# Editing a nanobody against a polyketide synthase

The target was a polyketide synthase from Leotiomyceta, possibly a single domain of it: MSAPIPVIVCGAMKGMANLVRTKMLPEYDVIYAGYNIAQSKHEVPQIISGNPPPPVSLHTQLGSNDFTVPPRAIITGGGYSEEMFQELYQDCIKACGSKENIPVPFFRASREITTRLAAEGNGPVPSSSEYPAAITERLKNKLKEAGIGPGIEGHGTGSNGEISFF

The starting nanobody, numbered sequentially along its chain, was: QVQLQESGGGLVQAGGSLRLSCAASGRTDWIYRMGWFRQAPGKEREFVAAVDLFSGSTYNADSVKGRFTISRDNAKNTVSLQMNSLKPEDTAVYYCAALALDSGPVDEFQYWGQGTQVTVSS

Co-folded model of the target and the binder:
Amino acid sequence: MSAPIPVIVCGAMKGMANLVRTKMLPEYDVIYAGYNIAQSKHEVPQIISGNPPPPVSLHTQLGSNDFTVPPRAIITGGGYSEEMFQELYQDCIKACGSKENIPVPFFRASREITTRLAAEGNGPVPSSSEYPAAITERLKNKLKEAGIGPGIEGHGTGSNGEISFF
Amino acid sequence: QVQLQESGGGLVQAGGSLRLSCAASGRTDWIYRMGWFRQAPGKEREFVAAVDLFSGSTYNADSVKGRFTISRDNAKNTVSLQMNSLKPEDTAVYYCAALALDSGPVDEFQYWGQGTQVTVSS
Repeated sequence: MSAPIPVIVCGAMKGMANLVRTKMLPEYDVIYAGYNIAQSKHEVPQIISGNPPPPVSLHTQLGSNDFTVPPRAIITGGGYSEEMFQELYQDCIKACGSKENIPVPFFRASREITTRLAAEGNGPVPSSSEYPAAITERLKNKLKEAGIGPGIEGHGTGSNGEISFF
Repeated sequence: QVQLQESGGGLVQAGGSLRLSCAASGRTDWIYRMGWFRQAPGKEREFVAAVDLFSGSTYNADSVKGRFTISRDNAKNTVSLQMNSLKPEDTAVYYCAALALDSGPVDEFQYWGQGTQVTVSS
């Protein structure tokens, strides 16, 4: 019944990005499903600061690239090291003018959480065929905890450039 | 770190077959793609085949499509390259490569084996 919640996903591999995009439905529409870290560093700050590049010029064409419905979150996959994430994040701050002006929260896939879950027998490792479904479910649960989901009125706590791990 | 060890190279007659294997060791949990490249003397290294570990999807260069098949064994962290209908132009050093989520730009293979020689005689 409710329309899917638009989100931005920044990944490192096209195949993984597309699997995550399809598994995020029906609750979430990954309108931008990036798979090139360097290009997303260039493109995403322009999108979230209200200056999206022409959709056909974006490196990814997996999602709709329709930013007329504003995204509610930015997600980075496990391929983002701390350095890679911080470069993207700082460019978003610069493009928006301040952290407080970033209109959405960030959600980071945690390599440490993945490692811990696998060691406990409670989750797959990235090399497993079960990993795309598992990481997507962790993301959905975290988004719901933050108040971002179909049928959830209002806004999640600590939006505006806040960073959470899943 | 990830270490890669190739095996199975050698000399074979044109039209024959050879099977290469690559074993990954170390921090293999973060590998999401493994593949094969080759380099003939005086030429640039070229892509041959790869497999995505998280999906099983495979990719082949056009020059080997229909002749070479990449496969994986999840339990052993190994990939194999079955090479059929071999031609003299397949003569090269074949390198195993792995792409992992643990560092750097992740759109390029980061870990490489030492290579194994394949020689196809006419």

All structures and binding outcomes here were computed, not measured.

## 1. Positions 28, 54 and 102

Carrying threonine 28 to valine, phenylalanine 54 to leucine and aspartate 102 to glycine, the binder was predicted to be greatly impaired relative to the starting baseline. No reliable complex emerged. In CDR2, Phe54 had rested against target Met13, Gly15, Met16, Leu19 and Pro132, whereas binder Thr28 and Asp102 only grazed the target. Losing the ring was a plausible cause, though it was not tested alone.

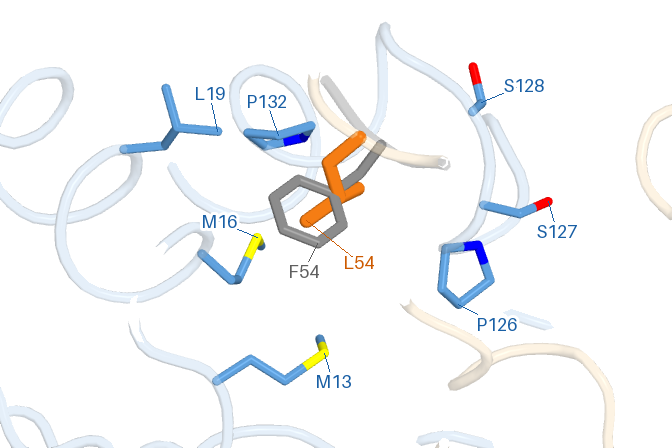
Phenylalanine 54 to leucine, with the old side chain gray, the new one orange and target residues, including Met13, Met16 and Leu19, blue. Only one of the repeated predictions is pictured each time, with dashes for its possible hydrogen bonds; the description keeps to bonds found in a majority of the models.

## 2. Position 106

Predicted binding under valine 106 to glutamate, in CDR3, was essentially preserved. Valine had touched target Ala12, while glutamate found no steady partner. Elsewhere, binder Tyr32 gained target Met16 and binder Leu53 lost target Ser127. The valine contact appeared dispensable, and the baseline stayed as it was.

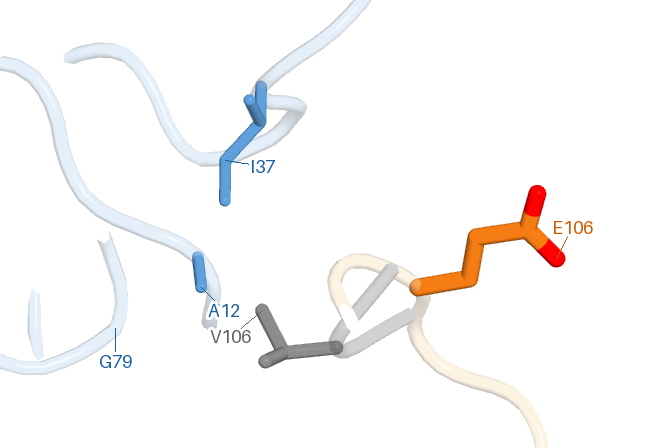
Valine 106 to glutamate, beside target Ala12, Ile37 and Gly79.

## 3. Position 54

In the phenylalanine 54 to tyrosine variant, the binder's modelled hold on the target was stronger. Tyrosine kept the ring's contacts and added a hydrogen bond to the backbone of target Met16. Its hydroxyl probably supplied a polar attachment without sacrificing the fit against a largely nonpolar helix. This variant became the baseline.

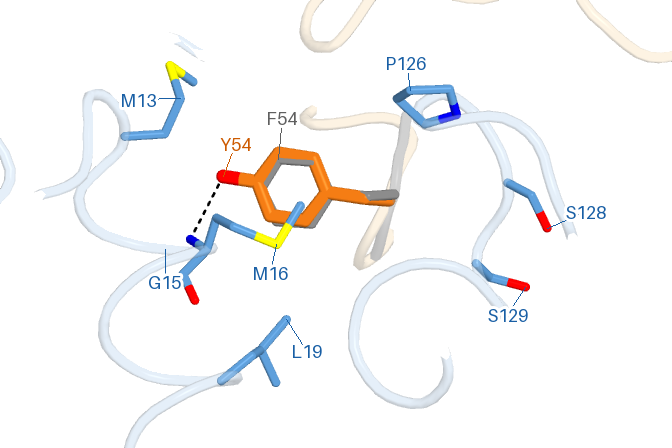
Phenylalanine 54 to tyrosine, with target Met13, Gly15, Met16 and Leu19.

## 4. Position 101

Edited by leucine 101 to glycine, the binder was expected to bind about as strongly as the baseline. This CDR3 leucine had lain against target Gly79, with its backbone hydrogen-bonded to target Arg111. Glycine lost that bond and only brushed target Gly78 and Gly79, suggesting that leucine had contributed little overall. The edit was not kept.

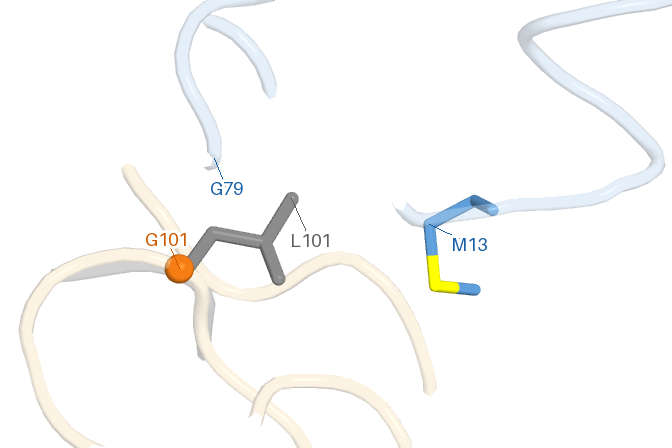
Leucine 101 to glycine, near target Met13 and Gly79.

## 5. Position 55

With serine 55 to aspartate introduced in CDR2, the predicted affinity fell. Aspartate pressed against target Leu19, which serine had only skimmed, and binder Arg72 lost a hydrogen bond to the backbone of target Ser127. A carboxylate is costly to strip of water beside a hydrocarbon, which may have outweighed the closer contact. Serine was retained.

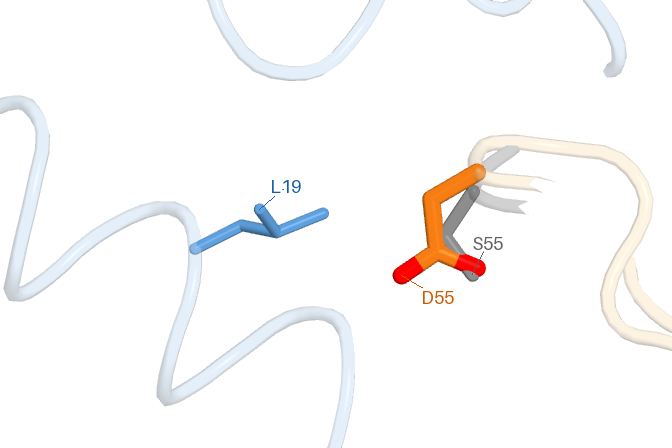
Serine 55 to aspartate, beside target Leu19.

## 6. Position 32

Carrying tyrosine 32 to leucine in CDR1, the binder was improved in predicted binding. Tyrosine had touched target Met13, Met16 and Pro126, and leucine gave up Met16 while keeping the other two. A more compact hydrophobic side chain may have sat more comfortably between the methionine and the proline. This variant became the baseline.

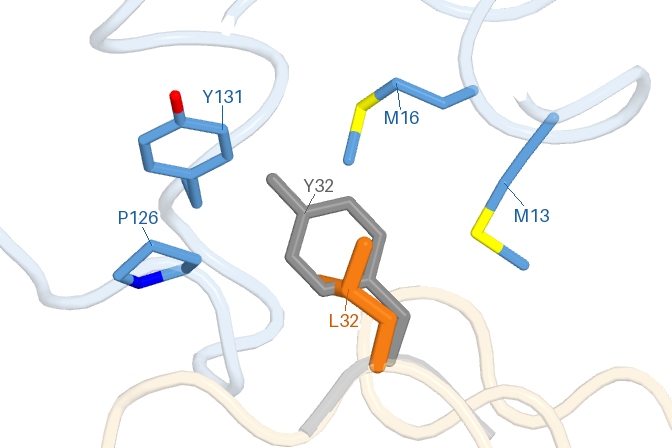
Tyrosine 32 to leucine, among target Met13, Met16, Pro126 and Tyr131.

## 7. Positions 33, 101 and 105

Modelled binding under arginine 33 to tryptophan, leucine 101 to tyrosine and proline 105 to valine was severely impaired, with no dependable placement on the target. Binder Arg33 had contacted target Met13, binder Leu101 had met target Gly78, Gly79, Arg111 and Pro126, and binder Pro105 had grazed target Met84. Two new aromatic side chains may have crowded the interface, but the effects could not be separated. The baseline stood.

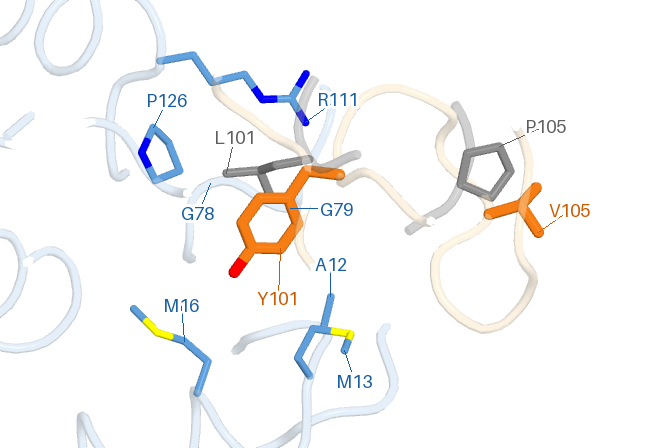
Leucine 101 to tyrosine and proline 105 to valine, with target Gly78, Gly79, Arg111 and Pro126.

## 8. Position 29

In the aspartate 29 to asparagine variant, the computed hold on the target was about the same. Both CDR1 residues leaned on target Val125 and hydrogen-bonded to target Ser127 through their own backbone. The negative charge therefore seemed unnecessary, although the baseline kept aspartate.

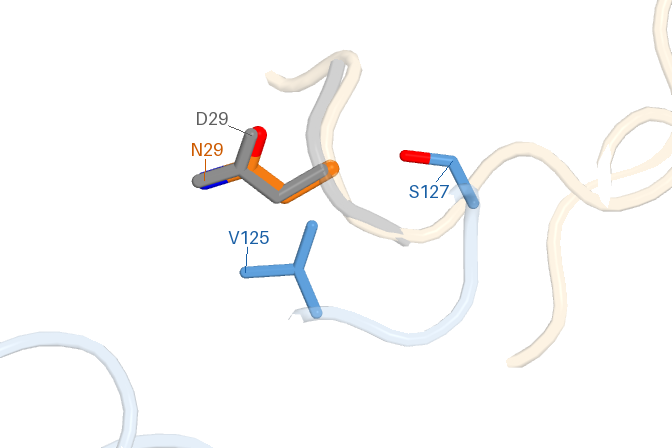
Aspartate 29 to asparagine, beside target Val125 and Ser127.

## 9. Positions 32, 33 and 54

Edited by leucine 32 to glutamine, arginine 33 to lysine and tyrosine 54 to histidine, the binder was expected to bind far less strongly. Its position on the target became uncertain. All three original residues had contacted target Met13, and more polar side chains at 32 and 54 probably suited that nonpolar neighborhood poorly. No single edit could be blamed, and none was kept.

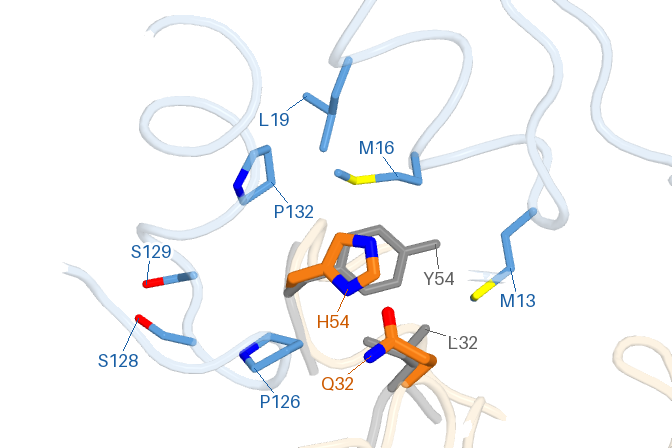
Tyrosine 54 to histidine and leucine 32 to glutamine, with target Met13, Met16, Leu19 and Pro126.

## 10. Positions 32, 33 and 104

With leucine 32 to histidine, arginine 33 to glycine and glycine 104 to leucine introduced, the predicted affinity dropped steeply. No credible complex was obtained. The first two edits replaced neighbors of target Met13, while the third added bulk where CDR3 had lightly touched target Met84. Either lost packing or crowding could have been responsible, and the baseline was retained.

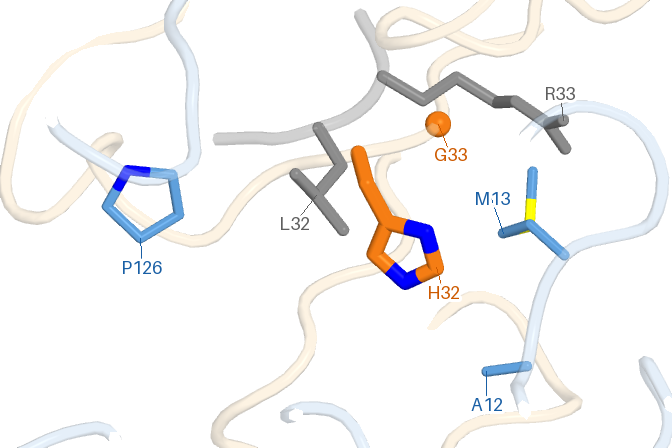
Leucine 32 to histidine and arginine 33 to glycine, near target Ala12, Met13 and Pro126.

## 11. Positions 53, 101 and 106

Carrying leucine 53 to proline, leucine 101 to isoleucine and valine 106 to proline, the binder showed improved modelled binding. In CDR2, Pro53 settled against target Ser127, which leucine had only brushed. Binder Ile101 exchanged leucine's contacts, including the hydrogen bond to target Arg111, for target Ala12 and Met13. Binder Pro106 kept target Ala12 and added Ile37, while binder Tyr54 lost target Met13.

Nonpolar packing and loops stiffened by proline may both have helped, but the gain belonged to the set. All three edits entered the baseline.

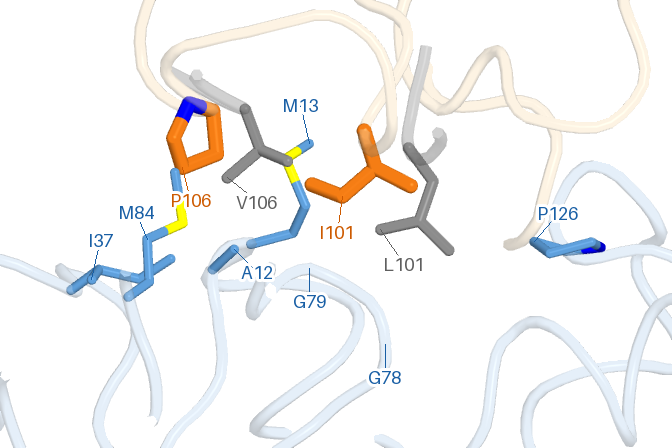
Leucine 101 to isoleucine and valine 106 to proline, with target Ala12, Met13 and Ile37.

## 12. Positions 30, 54 and 99

Predicted binding under tryptophan 30 to lysine, tyrosine 54 to arginine and leucine 99 to lysine was greatly impaired, and no trustworthy arrangement remained. In CDR1, Trp30 had lain against target Arg111, Thr114 and Pro126, while CDR3 Leu99 had grazed target Met13. The edits removed two well-seated rings and added three positive charges, probably a poor exchange on this surface. None was carried forward.

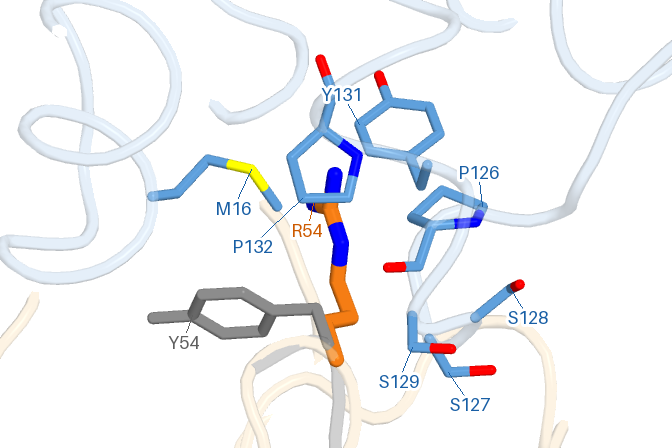
Tyrosine 54 to arginine, laid onto the earlier design's pose, with target Met16, Pro126 and Pro132.

## 13. Position 32

In the leucine 32 to phenylalanine variant, the predicted hold on the target was much weaker. The ring kept target Met13 and Pro126 and added Met16 and Tyr131, but binder Arg33 and Ile101 both lost target Met13. Its bulk may have displaced these neighbors. Tyrosine had also fared worse than leucine here, though less markedly and before isoleucine occupied position 101. Leucine stayed.

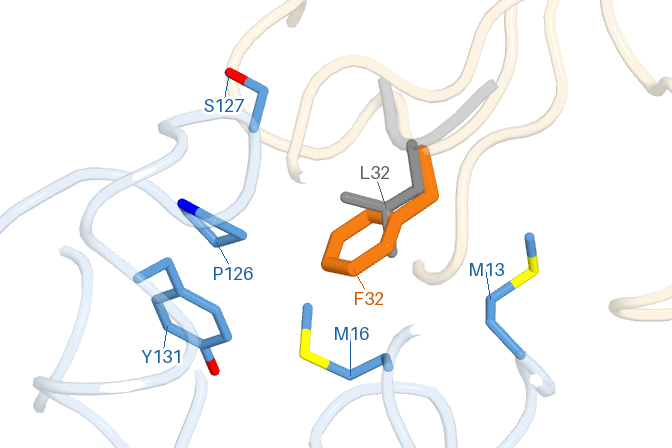
Leucine 32 to phenylalanine, among target Met13, Met16, Pro126 and Tyr131.

## 14. Position 31

Edited by isoleucine 31 to asparagine, the binder was expected to bind far less strongly, and it could not be placed reliably. Isoleucine had made only glancing contact with target Ser127, so the contacts did not explain the loss. It may instead have supported the shape of CDR1. The edit was discarded.

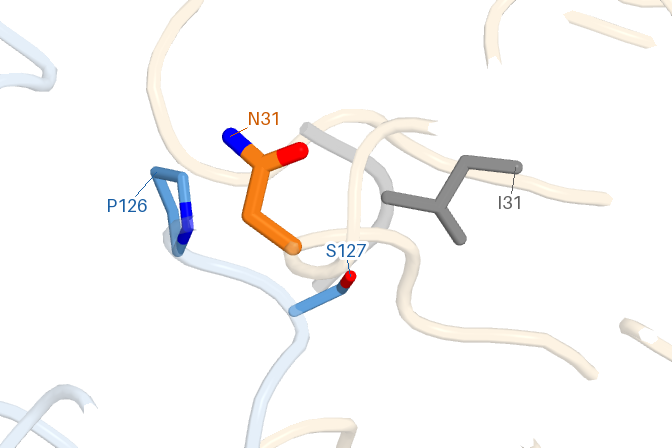
Isoleucine 31 to asparagine, laid onto the earlier design's pose, near target Pro126 and Ser127.

## 15. Position 32

With leucine 32 to serine introduced, the computed affinity fell sharply and no convincing complex formed. Serine was probably too short and polar to fill leucine's place between target Met13 and Pro126. Taken with the aromatic variants, this suggested a preference for a hydrophobic side chain of intermediate size. The baseline kept leucine.

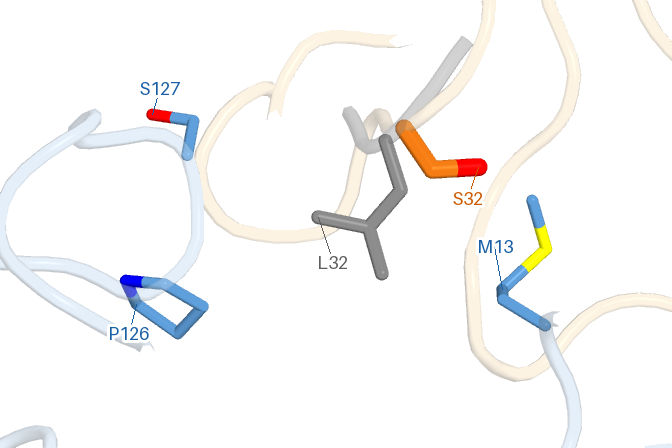
Leucine 32 to serine, with target Met13, Pro126 and Ser127.

## 16. Positions 31, 32 and 106

Carrying isoleucine 31 to tyrosine, leucine 32 to valine and proline 106 to serine, the binder was predicted to be greatly impaired. The mode of binding was unresolved. Two edits altered CDR1 positions already sensitive to single changes, and the third removed the proline beside target Ala12 and Ile37. Their individual costs remained unknown, and the baseline stood.

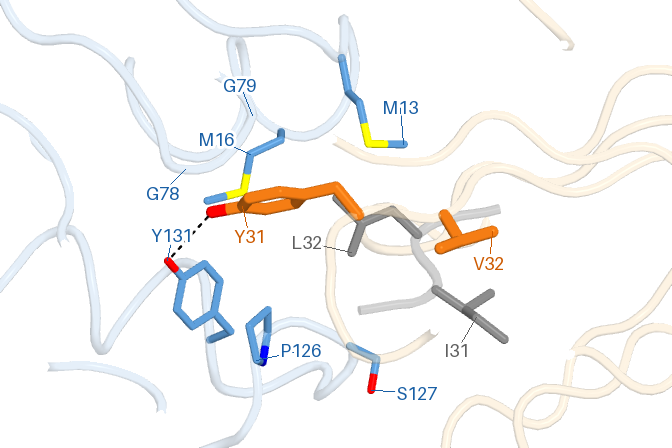
Leucine 32 to valine and isoleucine 31 to tyrosine, near target Met13, Pro126 and Ser127.

## 17. Positions 53, 54 and 101

Modelled binding under proline 53 to leucine, tyrosine 54 to phenylalanine and isoleucine 101 to phenylalanine was impaired. Binder Leu53 still contacted target Ser127. Binder Phe54 regained target Met13 but lacked the hydrogen bond to Met16. Binder Phe101 kept target Met13, traded Ala12 for Gly79 and restored the backbone bond to Arg111. The decline agreed with the earlier advantage of tyrosine at 54, although the other edits could have contributed. None was kept.

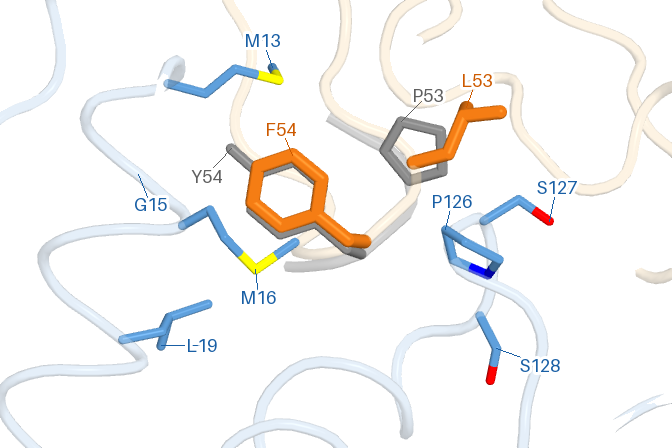
Tyrosine 54 to phenylalanine and proline 53 to leucine, with target Met13, Met16, Leu19 and Ser127.

## 18. Positions 29, 99 and 101

In the variant combining aspartate 29 to glutamate, leucine 99 to isoleucine and isoleucine 101 to arginine, the predicted hold was much weaker. Binder Glu29 preserved aspartate's contacts, while binder Ile99 lost leucine's faint touch on target Met13. Binder Arg101 left target Ala12 and Met13 for Gly78, and binder Tyr54 lost target Pro132. Since glycine had been tolerated at 101 earlier, a misplaced charge seemed a likelier cause than lost packing alone, though it was not isolated. The baseline was unchanged.

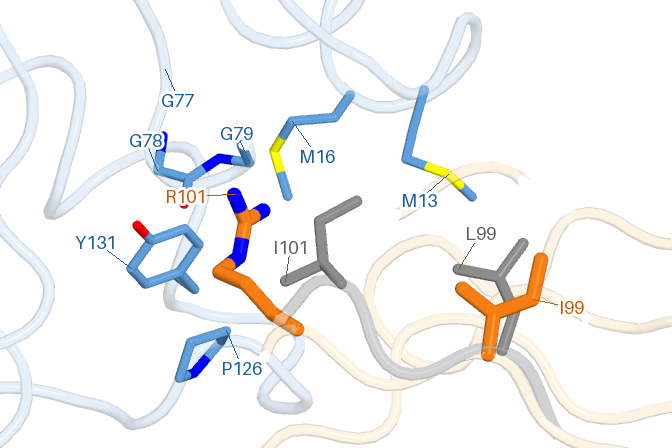
Isoleucine 101 to arginine and leucine 99 to isoleucine, with target Met13, Gly78 and Gly79.

## The final design and the target's preferences

The best design was variant 11: QVQLQESGGGLVQAGGSLRLSCAASGRTDWILRMGWFRQAPGKEREFVAAVDPYSGSTYNADSVKGRFTISRDNAKNTVSLQMNSLKPEDTAVYYCAALAIDSGPPDEFQYWGQGTQVTVSS

It carried tyrosine 32 to leucine, leucine 53 to proline, phenylalanine 54 to tyrosine, leucine 101 to isoleucine and valine 106 to proline. Its interface was modelled with confidence, and its predicted binding was far better than that of the start.

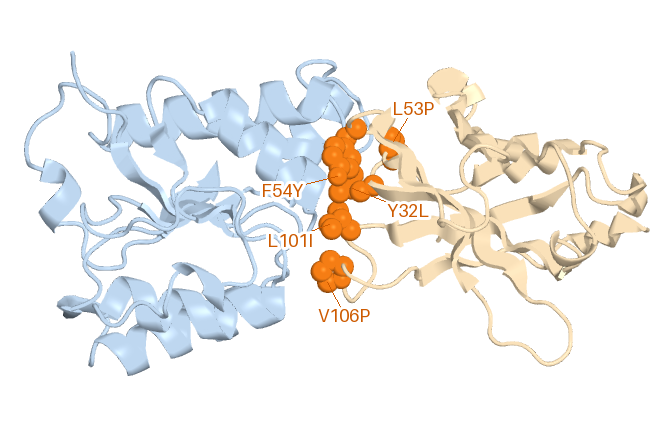
The whole final complex, with the target pale blue, the binder pale orange and side chains that differ from the start as orange spheres.

The predictions favored nonpolar packing secured by hydrogen bonds involving the backbone. The clearest preferences were tyrosine at binder position 54, covering target Met16 and Leu19 and bonding to the Met16 backbone, and leucine at 32, between target Met13 and Pro126. Binder position 29 bonded to target Ser127 and accepted aspartate or asparagine. Binder Pro53, Ile101 and Pro106 were favored as a group. Binder Trp30, against target Arg111, Thr114 and Pro126, and binder Arg33, against target Met13, seemed worth keeping, though neither was edited alone.

The predictions disfavored aromatic rings or serine at binder position 32, asparagine at 31, aspartate at 55 and, less certainly, new positive charges on the binding face. Additional contacts did not by themselves improve predicted binding, which seemed to depend more on each side chain suiting its site and leaving room for its neighbors.